Designing a minibinder for a Silicimonas SGNH esterase domain

The target is an SGNH hydrolase-type esterase domain-containing protein from Silicimonas sp.

Target sequence: MKHVVLGAEPYGDPLTAHWLPFVDNPEFHAEEREQVGDTLKFYLENSEENFAILARMIERERARRGTRFVIVQAPINPGWSDVAEGAALFDRLVSDAEAFSRQVGAPYLQVSAGQNWESADFFDYEGHLKSPSARTSCSETVASAALARLEAPS

Starting binder: MRERILVITLAFGPDSMRVTFLLIDDDGNLAFVSEFRLRSDDDDDDDDDDDDDEIVDSIEESFDFGEDNFFFFF

Modelled complex:
């Protein structure tokens, strides 16, 4: 199924039923590690078209509304460093995100840079932060970058 | 005339690319977050360029319905 599947999910308690079974469940984390090869395969098969869709959206937003953009690399769970295909997947996503930011002429922010986040600060390997201080720090970093973009000459 | 800012956060999920949008509106407020999972399966092999415009339309429609509390997605 190639398409946008989900709209926005309401922000809520990070230990809600949706996330709770995953927070302290080593079997879930083992399953994520076992599936990383499939995740890498699906990413590589679809990434070119997915970035093309985003580039087209950016083009239309600029043309219609003059919208300005910042490209952000989501938080990276350091637990991937112990899984070879996981490391490859993250390296590829970062490289692709940097290339995409250059392609569309938008600044790039690696939000994990300079942070001391550990695997325990995350709900999962997808980069959802669990700890409140990590979420606050990430949000402040992103907001600061976005506001700095407003101050830059156009 | 104030320009709006859209922050595009890139991640992956188990079988998709996960994209999160955060808007700073014309007043400088951090206004909304929406999340999309962009993926393809065997049915997508039949897609053409017209489907991309429909997907972009869907993304842009979500900007009107996103959440106004964004720190959860990071």
């Amino acid at each position: 199924m190639k398409h946008v599947v989900l709209g926005a999910e309401p922000y809520g308690d990070p230990l809600t039923a949706h996330w709770l079974p995953f927070v302290d469940n080593p079997e879930f984390h083992a399953e994520e590690r076992e599936q990383v090869g499939d995740t890498l395969k699906f990413y590589l098969e679809n990434s070119e078209e997915n970035f093309a869709i985003l580039a087209r959206m950016i083009e239309r937003e600029r043309a219609r509304r003059g919208t300005r953009f910042v490209i952000v690399q989501a938080p990276i769970n350091p637990g991937w460093s112990d899984v070879a295909e996981g490391a490859a997947l993250f390296d590829r996503l970062v490289s692709d995100a940097e290339a995409f930011s250059r392609q569309v002429g938008a600044p790039y922010l690696q939000v994990s840079a300079g942070q001391n986040w550990e695997s325990a600060d995350f709900f999962d390997y997808e980069g959802h932060l669990k700890s409140p201080s990590a979420r606050t720090s990430c949000s402040e970093t992103v907001a600061s970058a976005a506001l700095a973009r407003l101050e830059a000459p156009s | 005339m104030r320009e709006r800012i859209l922050v595009i956060t890139l991640a992956f999920g188990p079988d998709s690319m996960r994209v999160t949008f955060l808007l700073i509106d014309d007043d400088g407020n951090l206004a909304f977050v929406s999340e999309f999972r962009l993926r393809s399966d065997d049915d997508d092999d039949d897609d053409d360029d017209d489907d991309d415009d429909e997907i972009v339309d869907s993304i842009e429609e979500s900007f009107d319905f996103g959440e106004d509390n964004f720190f959860f997605f990071f």

Nothing here rests on measurement; every structure and outcome is predicted.

1. Q: The starting binder is the first parent, and its strand residue I5 rests against target R68, R149 and L150. Could I5W cost it some grip? A: Yes, the predicted grip loosens. W5 keeps target R68 and L150 but loses R149, the binder moves, and its R4 loses a hydrogen bond to target T67. The bulky ring probably unsettles this end of the strand.

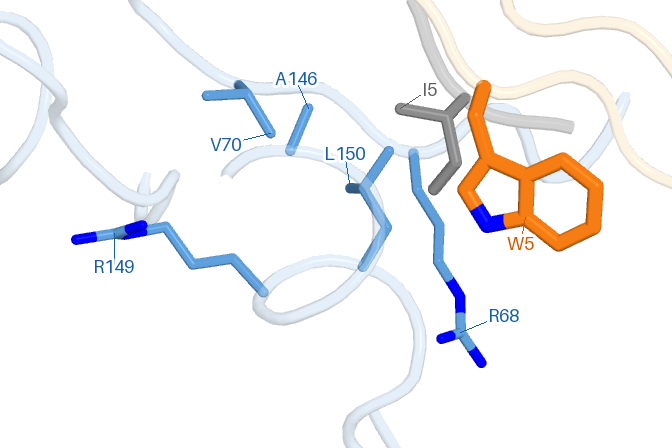
I5W near target R68, R149 and L150, with the old side chain gray, the new one orange and target residues blue. Here and below, any dashes link polar atoms that lie close in one sampled model; some don't hold up in repeat predictions, and the text doesn't count them.

2. Q: Binder loop residue E67 only grazes target Y11. Is the E67V mutant expected to keep, gain or lose binding? A: It is likely to keep it, and the parent stays. V67 makes no lasting contact, so the acid apparently contributed little.

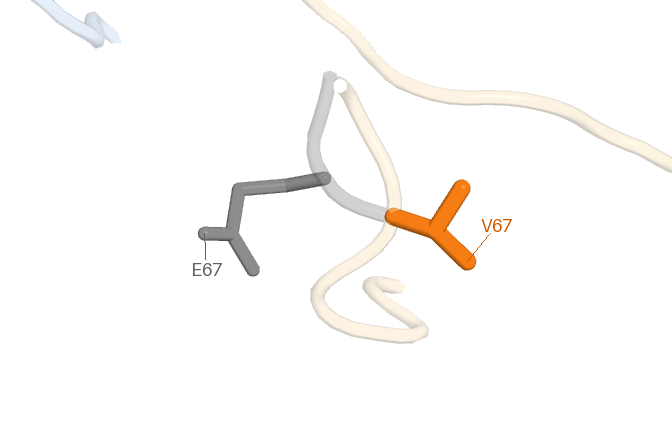
E67V, with the old binder superimposed and no target residue near enough to show.

3. Q: Binder helix residue D52 lies near the like-charged target E49, while loop residue F73 has no regular partner. Which should bind more strongly, D52S with F73Y or the parent? A: Neither; they look equivalent. The binder shifts, S52 hydrogen-bonds to target R56, and Y73 brushes target L6, E9 and R135, all without net benefit.

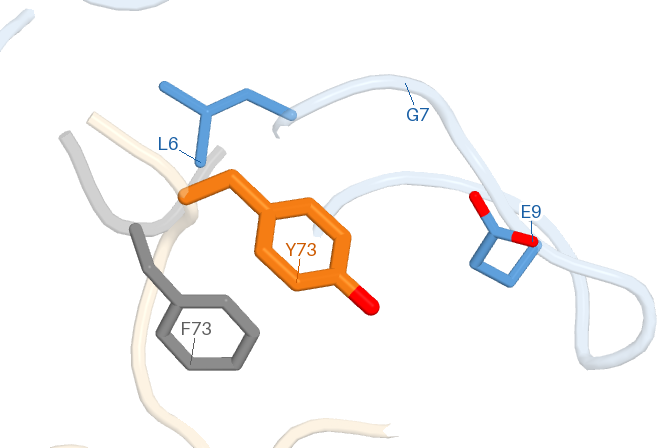
F73Y near target L6, G7 and E9.

4. Q: Binder strand residue F12 nestles among target T39, W80, L89, F90 and L93, and loop residue F72 meets target P14. Could F12N with F72Y weaken the hold? A: No, the modelled hold stays as before. N12 retains only target L89, and Y72 has no persistent contact. The contacts do not explain why losing so much nonpolar packing is tolerated.

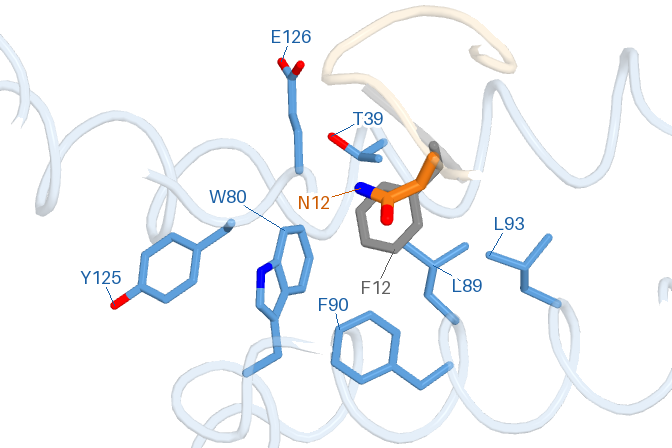
F12N near target T39, W80, L89, F90 and L93.

5. Q: Binder D44, in an acidic loop, forms no stable contact. Should D44E keep, gain or lose binding? A: It is expected to keep it. E44 is equally unengaged, so the extra length seems irrelevant, although binder F72 now reaches target C138.

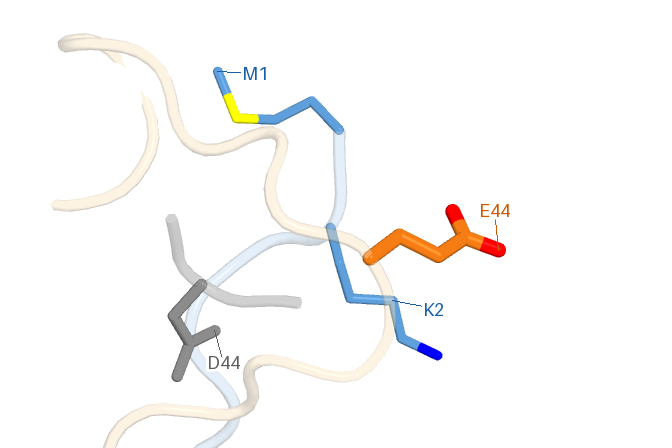
D44E near target M1 and K2, with the old binder superimposed.

6. Q: D44Y gives the same unengaged binder position an aromatic ring. How does it rank against the parent? A: Their predicted binding is alike. The binder repositions and its L30 meets target V4, but Y44 finds no partner. Neither charge nor size appears important here.

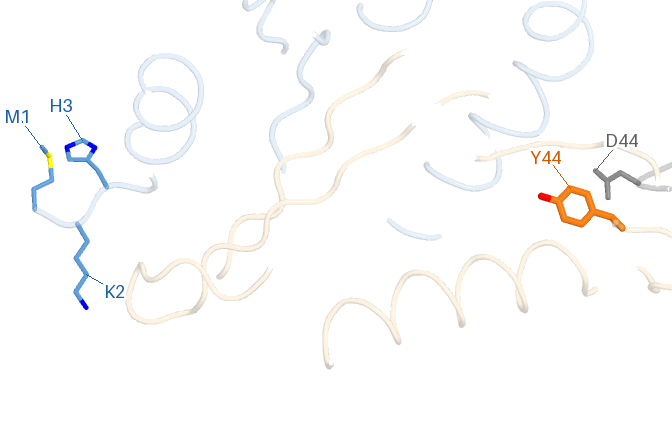
D44Y near target M1, K2 and H3.

7. Q: Could E67I, replacing the binder glutamate that skims target Y11, cost some grip? A: No, the computed grip is unchanged. Like valine, isoleucine stays clear of the target. The binder shifts, its R39 meeting target N46 while its R37 loses a salt bridge to target E126.

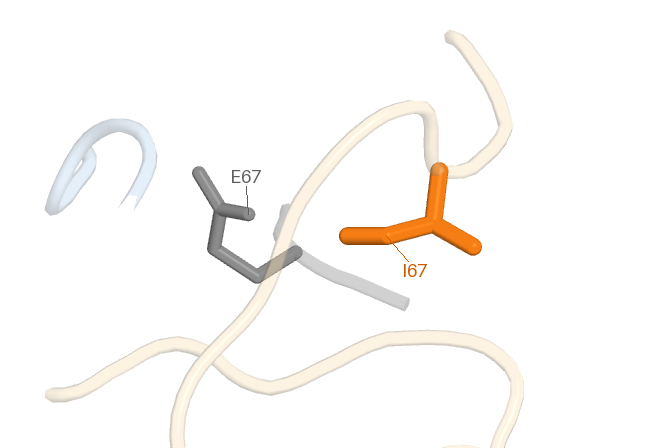
E67I, with the old binder superimposed and no target residue within range.

8. Q: Binder loop residues D15 and E67 brush target F42 and Y11, respectively. On the third strand, E35 skims target L6, G7, A8 and H128, and F36 touches target V4. What is expected of D15V, E35W, F36W and E67W together? A: A large loss of binding. V15 still brushes target F42, while W35 meets target L6, W36 meets M1 and L54, and W67 meets S139, V142 and A143. However, the binder moves, and its R4 loses its bonds to target E61 and T67. Three tryptophans may gain local contact at the expense of overall fit, but no single replacement can be blamed.

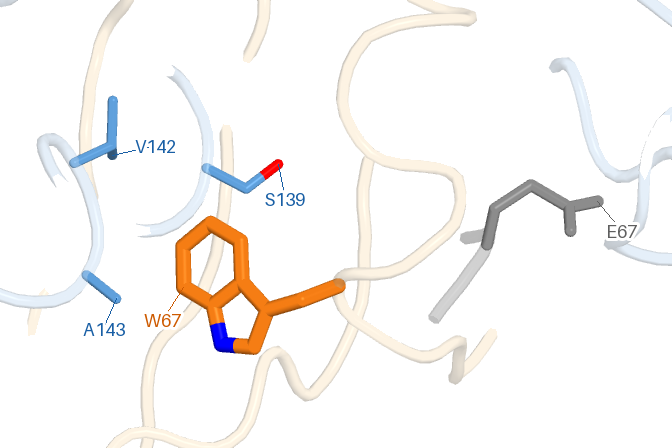
E67W near target S139, V142 and A143, with the old binder superimposed.

9. Q: Binder loop residue D41 lightly contacts target M1 and K2. Which should bind more strongly, D41N or the parent? A: They appear evenly matched. N41 grazes target K2 and H3, suggesting that the charge matters little.

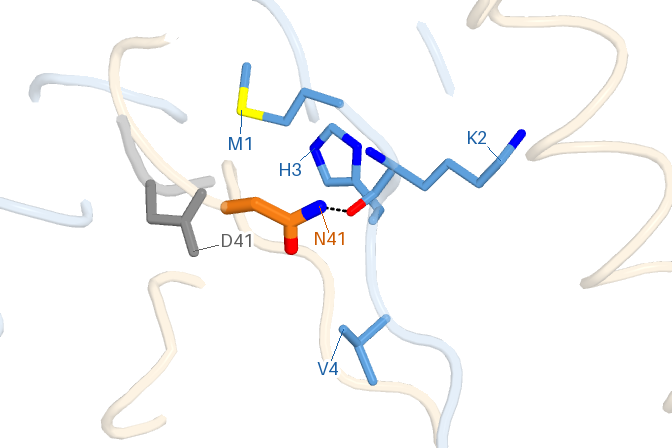
D41N near target M1, K2, H3 and V4.

10. Q: Binder strand residue G13 skims target T39 and E126, loop residue D50 is unengaged, and F72 touches target P14. Helix residue E60 forms salt bridges with target R60 and R64 but sits near the acidic E61. Could G13A, D50L, E60L and F72Y cost some grip? A: No, the predicted grip tightens, and this mutant becomes the parent. In a shifted arrangement, L60 lies against target M57, R60, E61 and R64, with a backbone hydrogen bond to R64. A13 and Y72 make only glancing contacts, and L50 has none that last. Leucine at 60 plausibly helps by removing repulsion and covering the methionine and the hydrocarbon stems of the charged residues, though it is not tested alone.

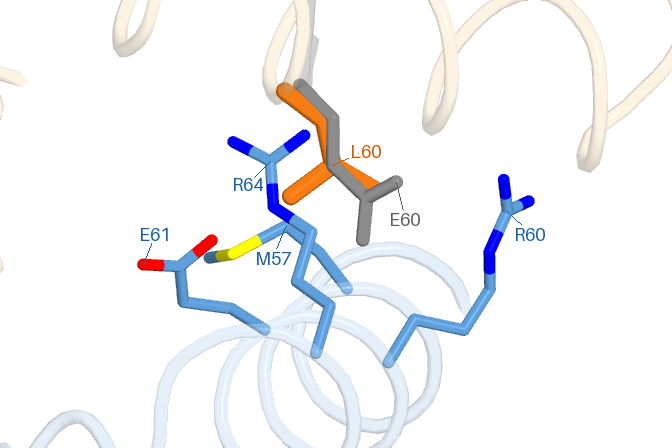
E60L near target M57, R60, E61 and R64.

11. Q: In this parent, binder E67 has no regular partner. Should E67D keep, gain or lose binding? A: It is likely to keep it. The shorter acid also stays off the target, which probably explains the indifference.

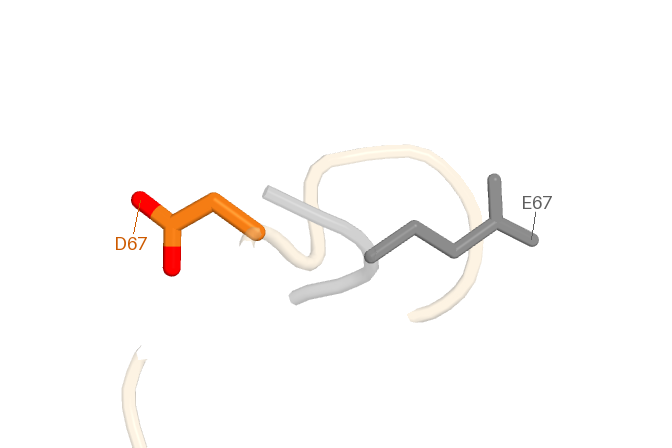
E67D, with the old binder superimposed and no target residue nearby.

12. Q: R18, on the binder's second strand, hydrogen-bonds to the backbone of target E126 and leans on H128. How does R18H rank against the parent? A: They are level in predicted strength. H18 rests against target E126 without the hydrogen bond, so that bond seems dispensable.

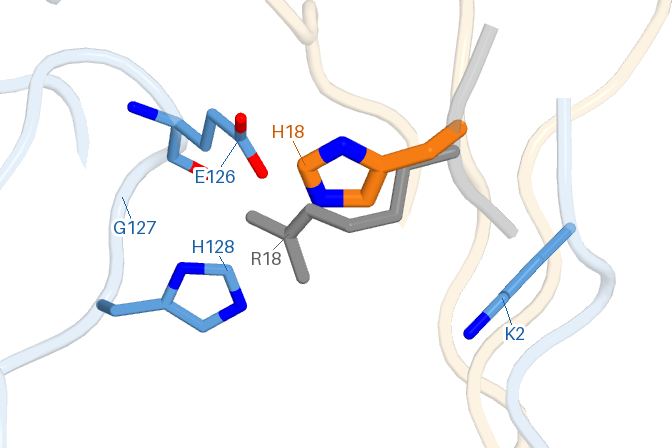
R18H near target E126, G127 and H128.

13. Q: Binder strand residues L10 and L30 touch target F51, I71 and A97, and target S139, respectively. Helix residue I55 meets target I53, and loop residue F70 is free. Could L10F, L30D, I55K and F70V weaken the hold? A: Yes, the modelled hold loosens greatly. F10 adds target L54 and F100, and K55 adds a salt bridge to target E49, while D30 and V70 are unengaged. The binder shifts, and its L6 leaves target E61 and T67. Crowding at position 10 or new charges on nonpolar surfaces could be responsible; the effects cannot be separated.

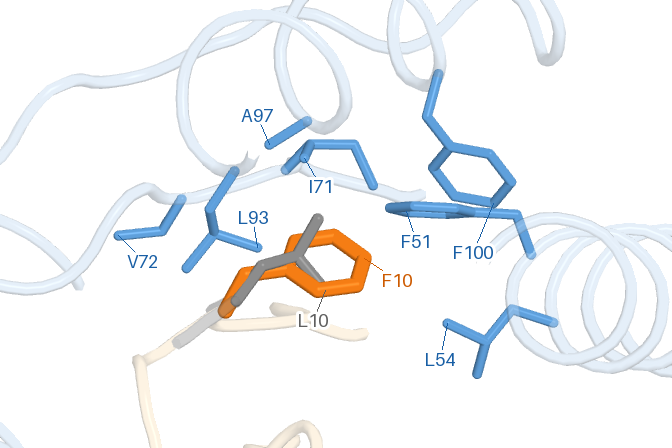
L10F near target F51, L54, I71, A97 and F100.

14. Q: Binder loop residue S40 just reaches target N46. What is expected of S40T? A: Binding is likely to stay the same. T40 makes the same faint contact, so its methyl group seems to add little, though binder F71 now meets target V5 and L6.

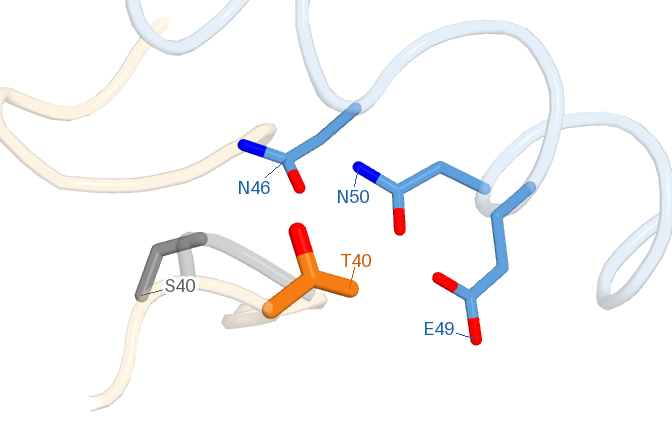
S40T near target N46, E49 and N50.

15. Q: Binder strand residue R4 forms a salt bridge with target E61, lies along R65 and T67, and pairs with the backbone of R68. Binder helix residue F63 covers target M57. Which should bind more strongly, R4E with F63N or the parent? A: The parent is predicted to be far stronger. The binder moves, E4 merely brushes target R68 and L150, and N63 loses contact. Reversing the charge beside target E61 and uncovering M57 may both hurt, but neither is isolated.

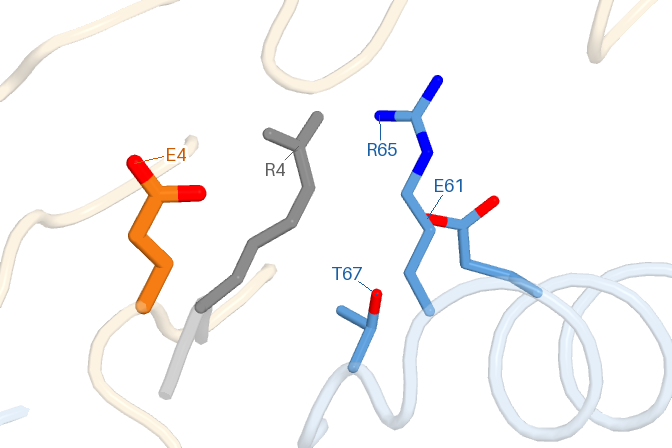
R4E near target E61, R65 and T67.

16. Q: Binder strand residue M17 touches target N50 and F51, and strand residue G28 skims target L147. Helix residue D64 forms salt bridges with target R64 and R65, and F70 is free. Could M17H, G28Q, D64N and F70H cost some grip? A: Yes, the computed grip loosens. H17 adds target Y43, S47 and a hydrogen bond to N50, Q28 rests on target L147, and H70 is unengaged. N64 has only a hydrogen bond to target R65, and the binder shifts. The lost salt bridges may outweigh the added contacts, although the cause is uncertain.

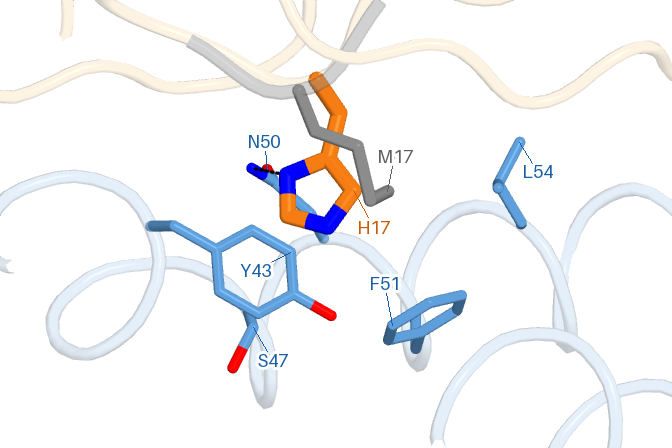
M17H near target Y43, S47, N50 and F51.

17. Q: The binder's last residue, F74, lies against target A74, P75, C138, S139 and V142. Should F74T keep, gain or lose binding? A: It is predicted to gain, and it becomes the parent. T74 makes no lasting contact, while the binder resettles, bringing its I5 to target R149 and its I24 to target A146, and giving up some other contacts. Releasing the tail may let the strands sit better, but the contacts alone do not explain the gain.

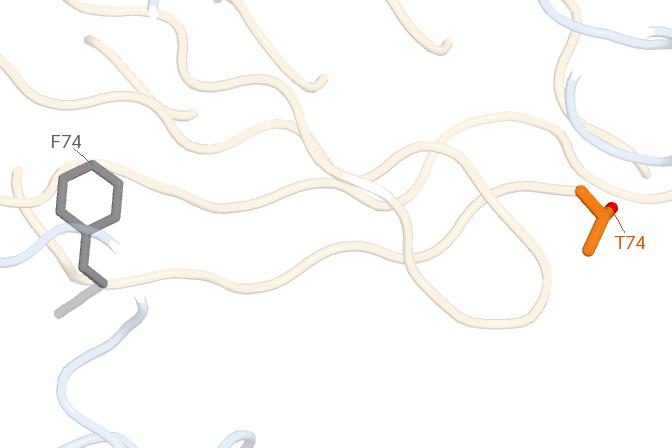
F74T, with the old binder superimposed and no target residue close enough to show.

18. Q: Binder loop residue E3 and strand residue R37 form salt bridges with target R68 and E126, respectively. Binder D41 touches target F42 near the acidic E45, and F63 meets target M57 and E61. How do E3M, R37Y, D41E and F63I together rank against the parent? A: Predicted binding is about equal, so the parent stays. In the shifted complex, M3 lies on target R68 and L150, Y37 pairs with the backbone of target K2, E41 keeps target F42, and I63 grazes target M57. New contacts may offset the lost salt bridges.

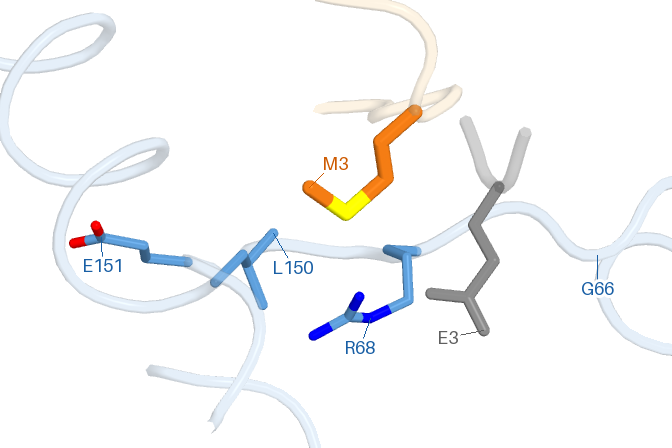
E3M near target R68, L150 and E151.

19. Q: Binder F12 now sits among target T39, Y43, L89 and L93, and loop residue D51 has no partner. Could F12L with D51T weaken the hold? A: No, the predicted hold tightens, and both replacements are kept. L12 retains those neighbours and adds target F90, while T51 stays unengaged. Binder T9 gains target Y11, and binder L10 gains a backbone hydrogen bond to target Q73. Since asparagine at 12 is tolerated earlier, a smaller side chain may help the strand settle, though D51T could also contribute.

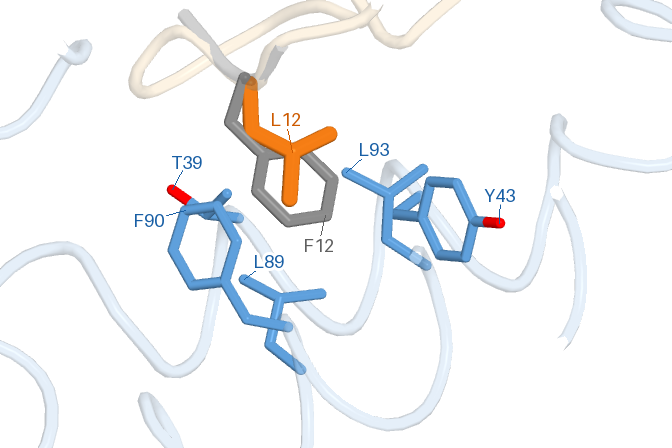
F12L near target T39, Y43, L89, F90 and L93.

This last mutant is the best overall, with predicted binding far stronger than at the start and a confidently modelled interface. It carries F12L, G13A, D50L, D51T, E60L, F72Y and F74T.

Final binder: MRERILVITLALAPDSMRVTFLLIDDDGNLAFVSEFRLRSDDDDDDDDDLTDDEIVDSILESFDFGEDNFFYFT

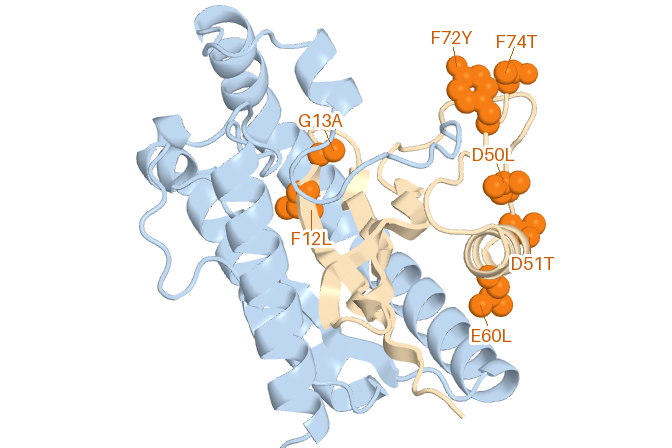
The final complex, with the target pale blue, the binder pale orange and side chains that differ from the start as orange spheres.

The predictions favor a binder strand that pairs with the backbone of target R68, V70, V72 and A74. Along it, they favor arginine at binder position 4, beside target E61, and moderately sized nonpolar residues at 5, 6, 8, 10 and 12, facing target L150, F69, I58, I71, F51 and the L89, F90 and L93 patch. On the binder helix, they favor nonpolar V56, L60 and F63 over target M57, flanked by D53, D57 and D64 pairing with target R56, R60, R64 and R65. Several of these preferences come from combined replacements or unchanged contacts, so they remain tentative.

Binder positions 40, 41, 44 and 67 tolerate modest changes, and threonine is preferred to phenylalanine at 74. The predictions discourage tryptophan at 5, several bulky additions at once, and combinations that remove the charge of R4 or D64. Extra contacts alone do not reliably improve predicted binding.